Q: What is the target, and where is its site?

A: It is a DUF2846 domain-containing protein from Bacteroidota, possibly just one domain of it. The site lies mostly on strands, with a few loop residues.

Q: Here is the target: MSMSFYIKIFYTLVWASLRFTSTDTPKAKLFILREREFWGSSVSIIIQGKKIAELSQNRYIEIELPAESTVIEISRNIQEKIEVKAVIKLEANKTYYLKVYRELDYFKDQLMLGRLGTQSALQELKHMKKYDFSAIP

And here is the starting binder, a nanobody: QVKLQESGGGLVQPGESLTLSCAVSVRLDDLNSLGWYRQAPGKQREMVASINFNGKINYLDSVKGRFTVSRDNTKNTVKLQMNSLKPEDTAIYYCNARQRTIDGNENYWGQGTQVTVSS

A model of the two together, with the target as the first chain:
């Protein structure tokens, strides 16, 4: 093979590598788990002001996000107003597990969002279905 | 690290009005609650007015109908319009912001601005 051929292959591989590394921001991985509790009500998951999922009970989302301060909001479909607003600082190359759950407050039903440890999250994930992002336009 | 800076305090006569303003170092939409507290000499700090992220407003009973809290998301400011001021409204007024992080709650305070209503 000629030297010109090796040079062309090298440039092609470099160009393809640059194209595949075109993501310019560091990323974190985020799981949002929703516990088993309701008979069918979905909640809207809103990240950085954008609705990204309608998450039913006993289901989780897995998403890759920029490594930055991130505002997560949750609304119920019935009321359509934000019930949870929480900030998380996402760090590059880290994985985060969050859980949406209801908290008993004697006379109120409240949605909550909290962090899980990795071991606890993996145990809960065993029994959950993964959210299909093609369900949101 | 939310920074709050109050302005607009001063000395006024009974029945006069003042507007307090609070500059906030972050977007107001990043916060769960914004409001005003006050502390008179020898008394505990008390909530005067608050706005949550859903727009619900709460007032201290003794200021209802006289005080109005508002926020300007474009200017990152919170205001307290104080009408029909009374000597019992004399206090240091503090801007307050609350932010829920995933790991807990954060509570931020300004340095305060003095409001004095002469008796």
């Amino acid at each position: 093979m000629s030297m010109s051929f090796y040079i062309k292959i090298f440039y092609t591989l470099v160009w393809a590598s640059l194209r595949f590394t075109s993501t310019d921001t560091p990323k974190a991985k985020l799981f949002i788990l929703r516990e088993r509790e309701f008979w069918g009500s979905s909640v809207s998951i809103i990240i950085q002001g954008k609705k990204i999922a309608e998450l039913s009970q006993n289901r989780y989302i897995e998403i890759e996000l920029p490594a930055e301060s991130t505002v997560i909001e949750i609304s119920r479909n019935i009321q359509e107003k934000i019930e949870v607003k929480a900030v998380i600082k996402l760090e590059a190359n880290k994985t985060y597990y969050l859980k949406v759950y209801r908290e008993l407050d004697y006379f109120k039903d409240q949605l909550m969002l909290g962090r899980l440890g990795t071991q606890s999250a993996l145990q809960e994930l065993k029994h959950m279905k993964k959210y299909d992002f093609s369900a949101i336009p | 690290q939310v920074k709050l800076q109050e302005s607009g305090g001063g000395l006024v006569q009974p029945g006069e009005s003042l507007t307090l303003s609070c500059a906030v170092s972050v977007r107001l939409d990043d916060l769960n609650s914004l409001g005003w507290y006050r502390q008179a000499p020898g008394k505990q700090r008390e909530m005067v007015a608050s706005i949550n992220f859903n727009g619900k407003i709460n007032y201290l009973d003794s200021v209802k109908g006289r005080f109005t809290v508002s926020r300007d998301n474009t200017k990152n400011t919170v205001k307290l319009q104080m009408n029909s001021l009374k000597p019992e409204d004399t206090a240091i007024y503090y801007c307050n912001a609350r932010q829920r992080t995933i790991d807990g709650n954060e509570n931020y305070w300004g340095q305060g601005t003095q409001v004095t209503v002469s008796s």

How should I read the results?

A: Every structure and binding outcome here is a computed prediction, not a measurement. Numbering runs sequentially along each chain, without an antibody scheme. Each mutant is compared with the parent sequence, meaning the best design so far.

Q: Does binding survive N32G intact?

A: No, it is predicted to weaken sharply. Asn32 in CDR1 hydrogen-bonds to the backbone of target Lys85. Glycine has no side chain to make that bond, which may be why the mutant cannot be placed reliably.

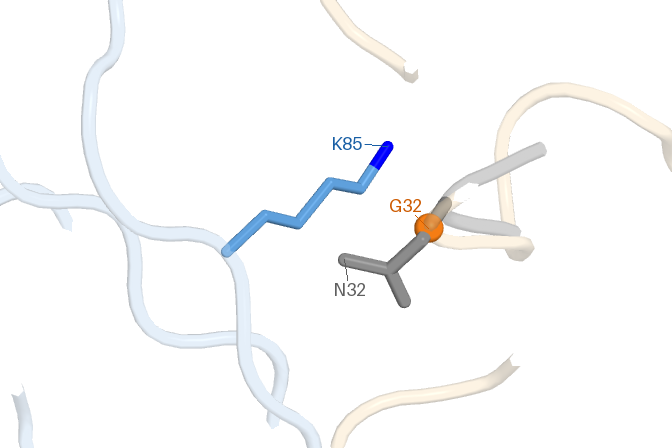
N32G beside target Lys85, with old side chains in gray, new ones in orange and target residues in blue. The close-ups each come from a single predicted structure, whose polar contacts are dashed; some don't hold up in repeat predictions, and the text doesn't count them.

Q: If the parent sequence acquires R100W, which way does binding move?

A: Far downward, most likely. Arg100 in CDR3 rests against target Ala86, pairs backbones with Val87 and hydrogen-bonds to the Leu113 backbone. No convincing pose remains, perhaps because a rigid ring cannot replace arginine's flexible reach.

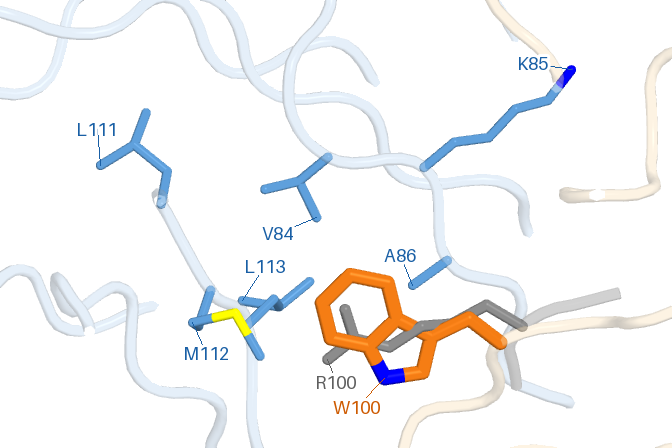
R100W with target Lys85, Ala86, Leu113 and their neighbours.

Q: If we make L31D, do we lose affinity?

A: Yes, predicted affinity falls steeply. Leu31 in CDR1 only grazes target Lys85, so its contacts don't explain why the mutant lacks a dependable pose.

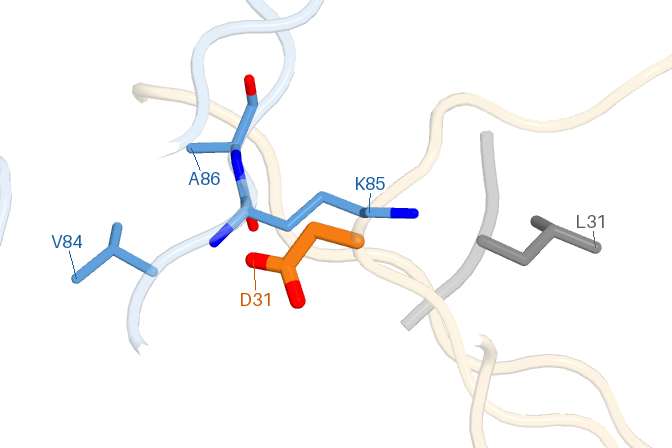
L31D overlaid on the parent's pose, near target Val84, Lys85 and Ala86.

Q: Is binding lost with Q99S?

A: Yes, modelled binding declines. Gln99 in CDR3 lies against target Val87. Serine may be too short to do so, though the mutant's placement is uncertain.

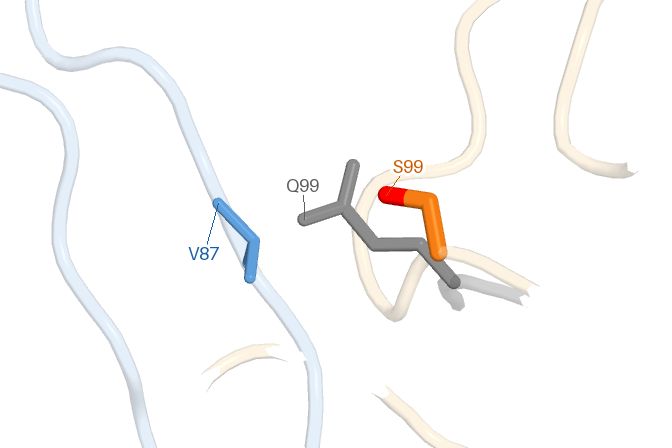
Q99S overlaid on the parent's pose, beside target Val87.

Q: Does binding survive L31Y intact?

A: No, it is expected to weaken, and no clear pose emerges. Tyrosine costs less than aspartate, so this CDR1 position may prefer hydrophobic character, but leucine's faint contact with target Lys85 offers little evidence.

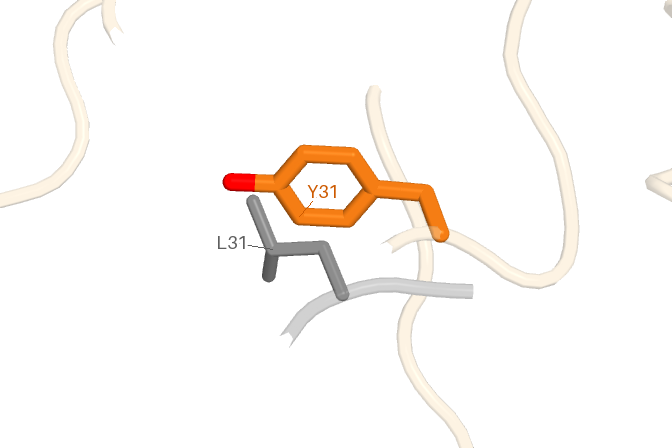
L31Y, with no target residue close enough to draw.

Q: Suppose the parent sequence acquires D29F+D30N+N32R. Where does binding go?

A: Steeply downward in the prediction, with no trustworthy pose. In the parent's CDR1, Asp29 bonds through its backbone to target Lys85, Asp30 brushes target Val71 and Val87, and Asn32 bonds to the Lys85 backbone. Losing Asn32 is a plausible cause, given N32G, but the edits aren't separated.

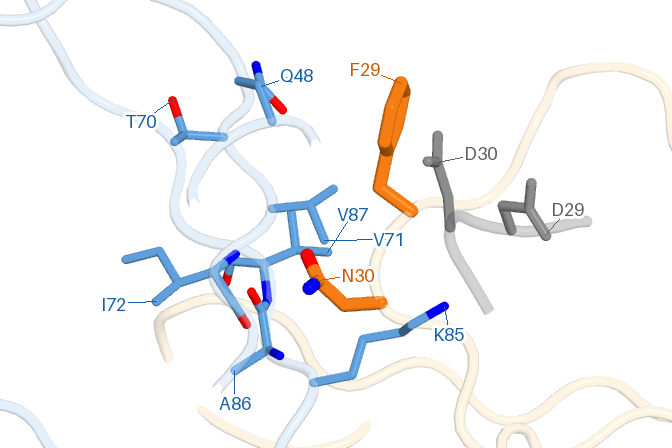
D29F+D30N overlaid on the parent's pose, near target residues including Val71, Lys85 and Val87.

Q: If we make D29A, do we lose affinity?

A: No, we are predicted to gain it, and D29A enters the parent sequence. Ala29 keeps the hydrogen bond to target Lys85, since that bond uses the binder's backbone. This suggests why aspartate is dispensable, but leaves the gain unexplained.

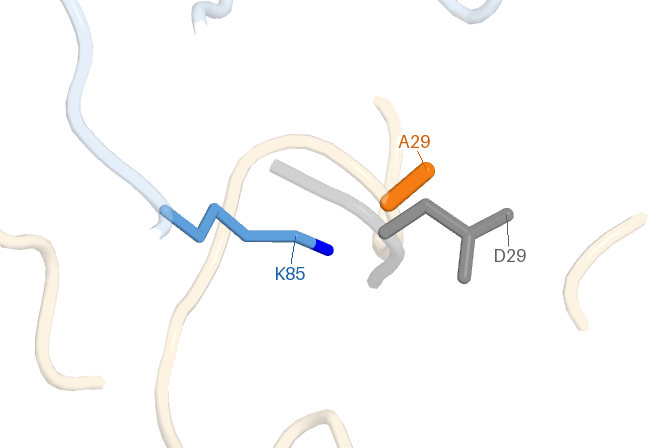
D29A beside target Lys85.

Q: Is binding lost with N54D?

A: No, computed binding is about the same. Asn54 in CDR2 leans on target Lys81, whereas aspartate hardly reaches it despite the complementary charge. Binder Arg100 meanwhile regains its bond to the target's Leu113 backbone, absent after D29A, and may compensate. The edit isn't kept.

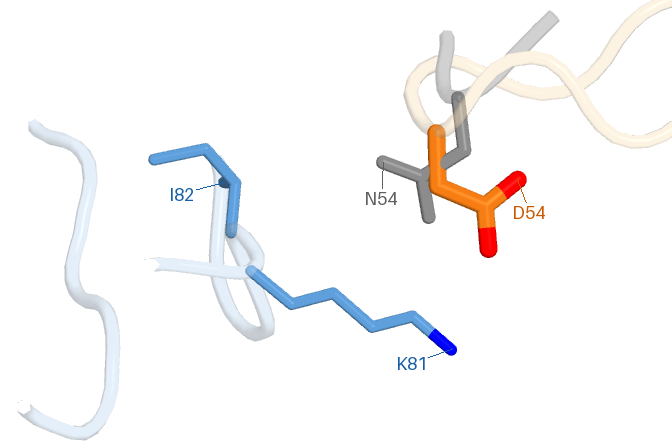
N54D near target Lys81 and Ile82.

Q: Does binding survive A29W+F53E+Q99W intact?

A: No, modelled binding weakens greatly, and the pose is unresolved. In the parent, Ala29 bonds to target Lys85, Phe53 in CDR2 covers target Ile82 and Lys85, and Gln99 meets target Val87. Glutamate may suit the nonpolar contact poorly, or the tryptophans may crowd the interface.

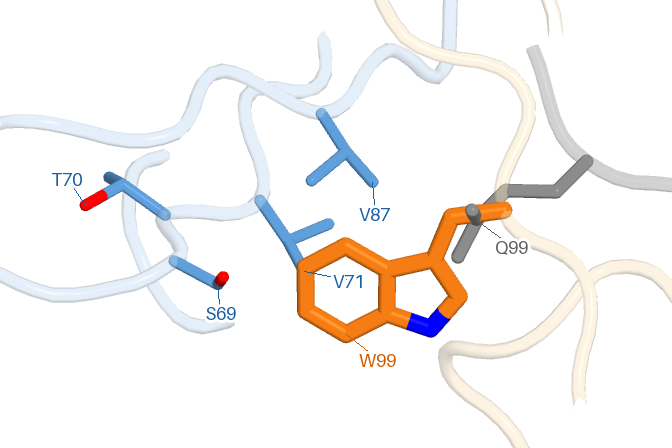
Q99W near target Ser69, Thr70, Val71 and Val87.

Q: If the parent sequence takes on A29N+L31A+N32P, which way does binding move?

A: Far downward, most likely. All three CDR1 positions contact target Lys85 beforehand, Leu31 only lightly, and no reliable arrangement follows. Proline removes Asn32's amide and restricts the backbone, though the other edits may share the blame.

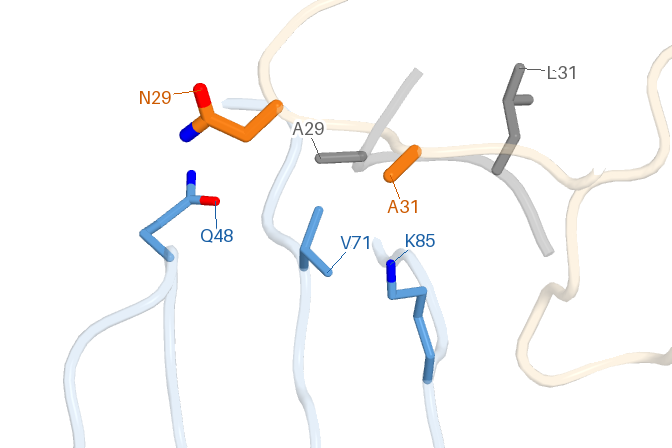
A29N+L31A overlaid on the parent's pose, near target Gln48, Val71 and Lys85.

Q: If we make D103Q, do we lose affinity?

A: Yes, predicted affinity drops sharply, leaving no credible pose. Asp103 in CDR3 forms a salt bridge with target Arg115. Neutral glutamine cannot, which suggests the charge matters.

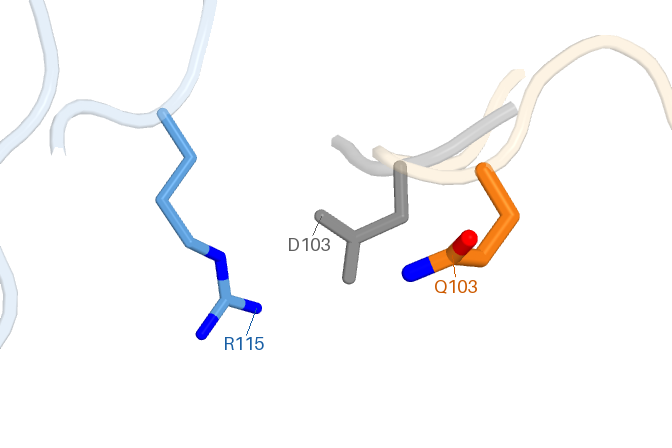
D103Q overlaid on the parent's pose, beside target Arg115.

Q: Is binding lost with N105D?

A: No, it is predicted to stay about level. Neither residue at this CDR3 position makes lasting contact with the target. The parent sequence stays as it is.

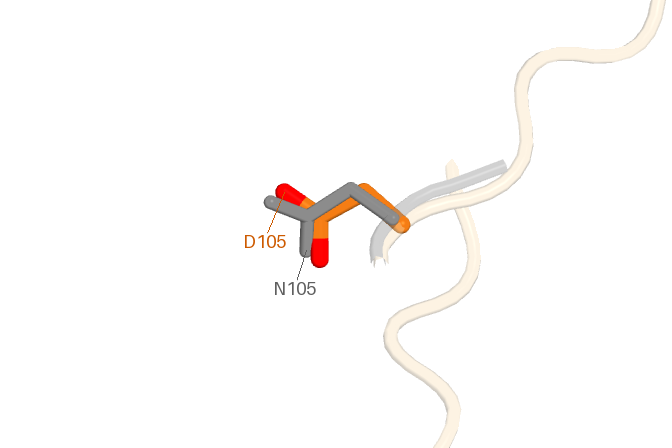
N105D, with no target residue within drawing range.

Q: Does binding survive R27S+A29V+F53N intact?

A: No, computed binding weakens severely, with no settled placement. Beforehand, Arg27 in CDR1 skims target Gln48 and Val71, Ala29 bonds to target Lys85, and Phe53 presses against target Ile82 and Lys85. Losing that ring may hurt, but Phe53 is not changed alone here.

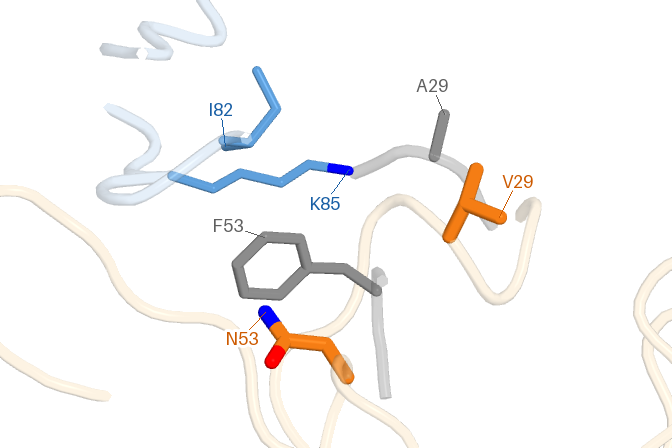
A29V+F53N near target Ile82 and Lys85.

Q: Suppose the parent sequence acquires R100Y. Where does binding go?

A: Downward, most likely. Tyr100 keeps the backbone pairing with target Val87 but loses arginine's contact with target Ala86. As with tryptophan, a ring seems to fit less well than a slender, flexible chain.

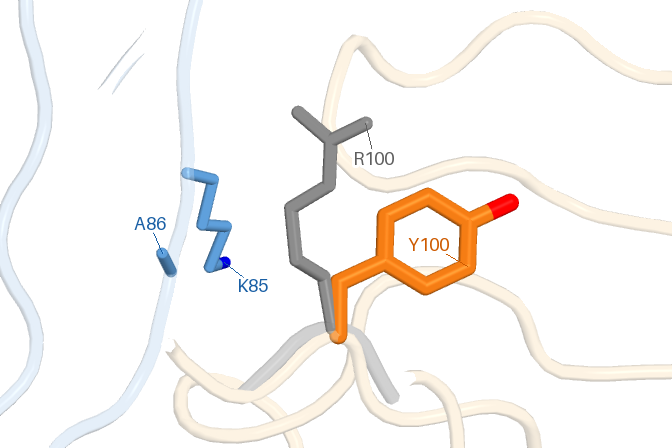
R100Y near target Lys85 and Ala86.

Q: If we make T101K, do we lose affinity?

A: Yes, expected affinity falls heavily, and the pose becomes doubtful. Thr101 in CDR3 has only glancing contact with target Ala86 and Val87. Both its neighbours pair backbones with Val87, so lysine might disturb that alignment, but the contacts don't establish this.

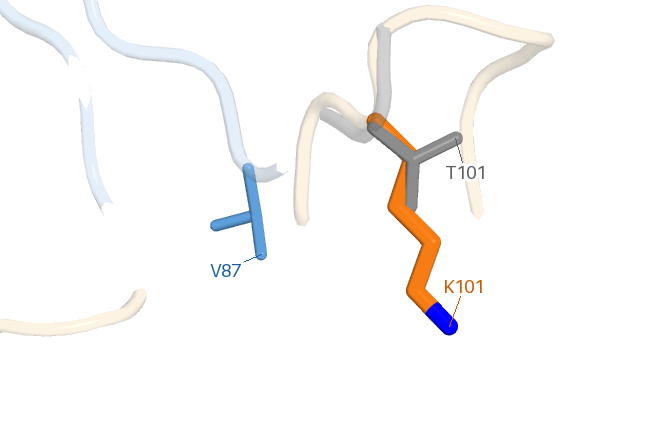
T101K beside target Val87.

Q: Is binding lost with D30L+L31F+N52D?

A: No, predicted binding improves, and all three edits carry forward. Where Asp30 only brushes target Val71 and Val87, Leu30 nestles against Val87, a natural hydrophobic match. Position 31 goes from a light touch on target Lys85 to a hydrogen bond through its own backbone. Position 52 in CDR2 has no steady target contact either way, while binder Arg27 gains a hydrogen bond to target Gln48. No single edit can be credited.

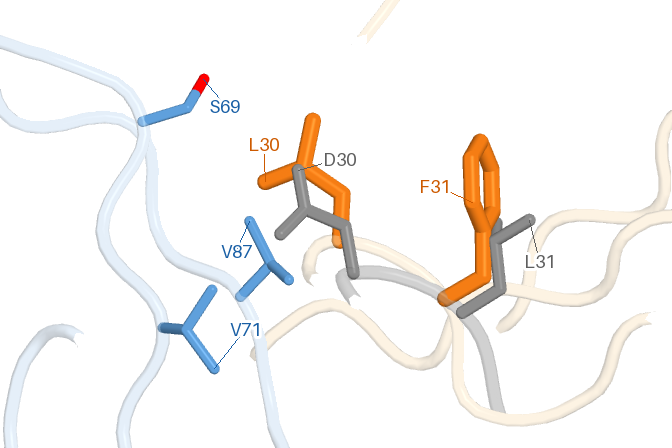
D30L+L31F near target Ser69, Val71 and Val87.

Q: Does binding survive N54R+I102L+D103E intact?

A: No, it is predicted to weaken greatly, although many contacts persist. Arg54 gives up target Lys81, keeps a bond to the target's Ile82 backbone and adds one to the Glu83 backbone. Leu102 in CDR3 retains backbone pairing with target Val87 and contact with Ile88, Leu98 and Leu113, but loses Gly114 and Arg115. Glu103 still forms the salt bridge. Precise shape may matter here, though the responsible edit is unclear.

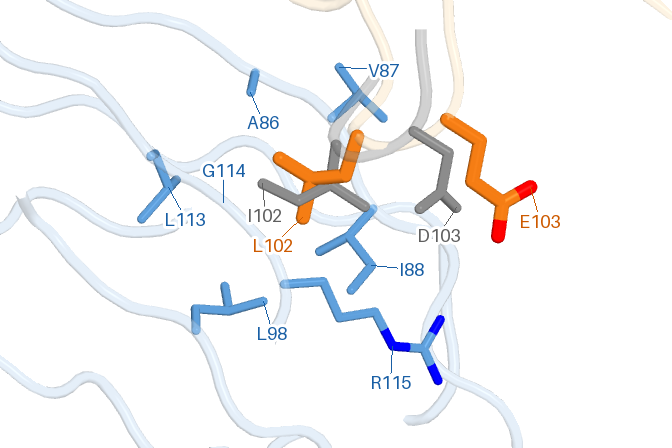
I102L+D103E among target residues including Ile88, Leu98, Leu113 and Arg115.

Q: If the parent sequence acquires E106Y, which way does binding move?

A: Upward, most likely, and the edit is kept. Neither side chain at this CDR3 position holds a steady target contact. Elsewhere, binder Thr101 settles against target Val87 as binder Gln99 leaves it, and binder Ile102 loses target Gly114. The benefit may come indirectly from the loop's shape.

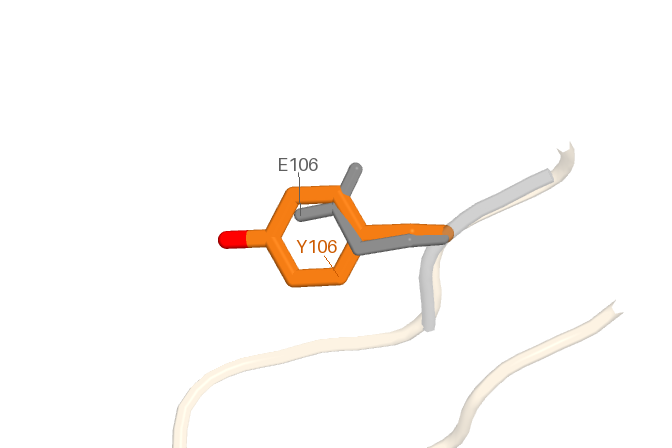
E106Y, with no target residue near enough to show.

Q: Which design comes out best overall?

A: The one carrying D29A+D30L+L31F+N52D+E106Y. It is predicted to bind far better than the start, with moderate confidence in its interface. Its sequence is: QVKLQESGGGLVQPGESLTLSCAVSVRLALFNSLGWYRQAPGKQREMVASIDFNGKINYLDSVKGRFTVSRDNTKNTVKLQMNSLKPEDTAIYYCNARQRTIDGNYNYWGQGTQVTVSS

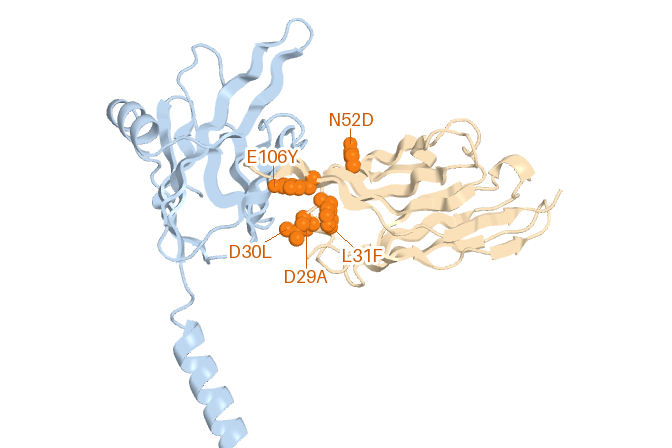
The final complex, with the target pale blue, the binder pale orange and side chains that differ from the start as orange spheres.

Q: So what does this target want from a binder?

A: The predictions favor hydrogen bonds along the target strand bearing Lys85 and Val87. CDR1 holds Lys85 through the backbones of positions 29 and 31 and the amide of Asn32, while CDR3 positions 100 and 102 pair backbones with Val87.

Around those bonds, they favor small alanine at 29, flexible arginine at 100, compact threonine at 101 and negatively charged aspartate at 103, facing target Arg115. Hydrophobic Leu30, Phe53 and Ile102 cover nonpolar target surface, and polar Arg27 and Asn54 add hydrogen bonds, though support for these five comes from contacts and combined edits. Tyrosine at 106 appears to help indirectly.

They argue against replacing Asn32, putting tryptophan or tyrosine at 100, placing lysine at 101, shortening Gln99 to serine or neutralizing Asp103. Position 31 fares best with nonpolar leucine or, alongside other edits, phenylalanine. Its sensitivity to aspartate and tyrosine shows that a light contact does not make a position safe to change.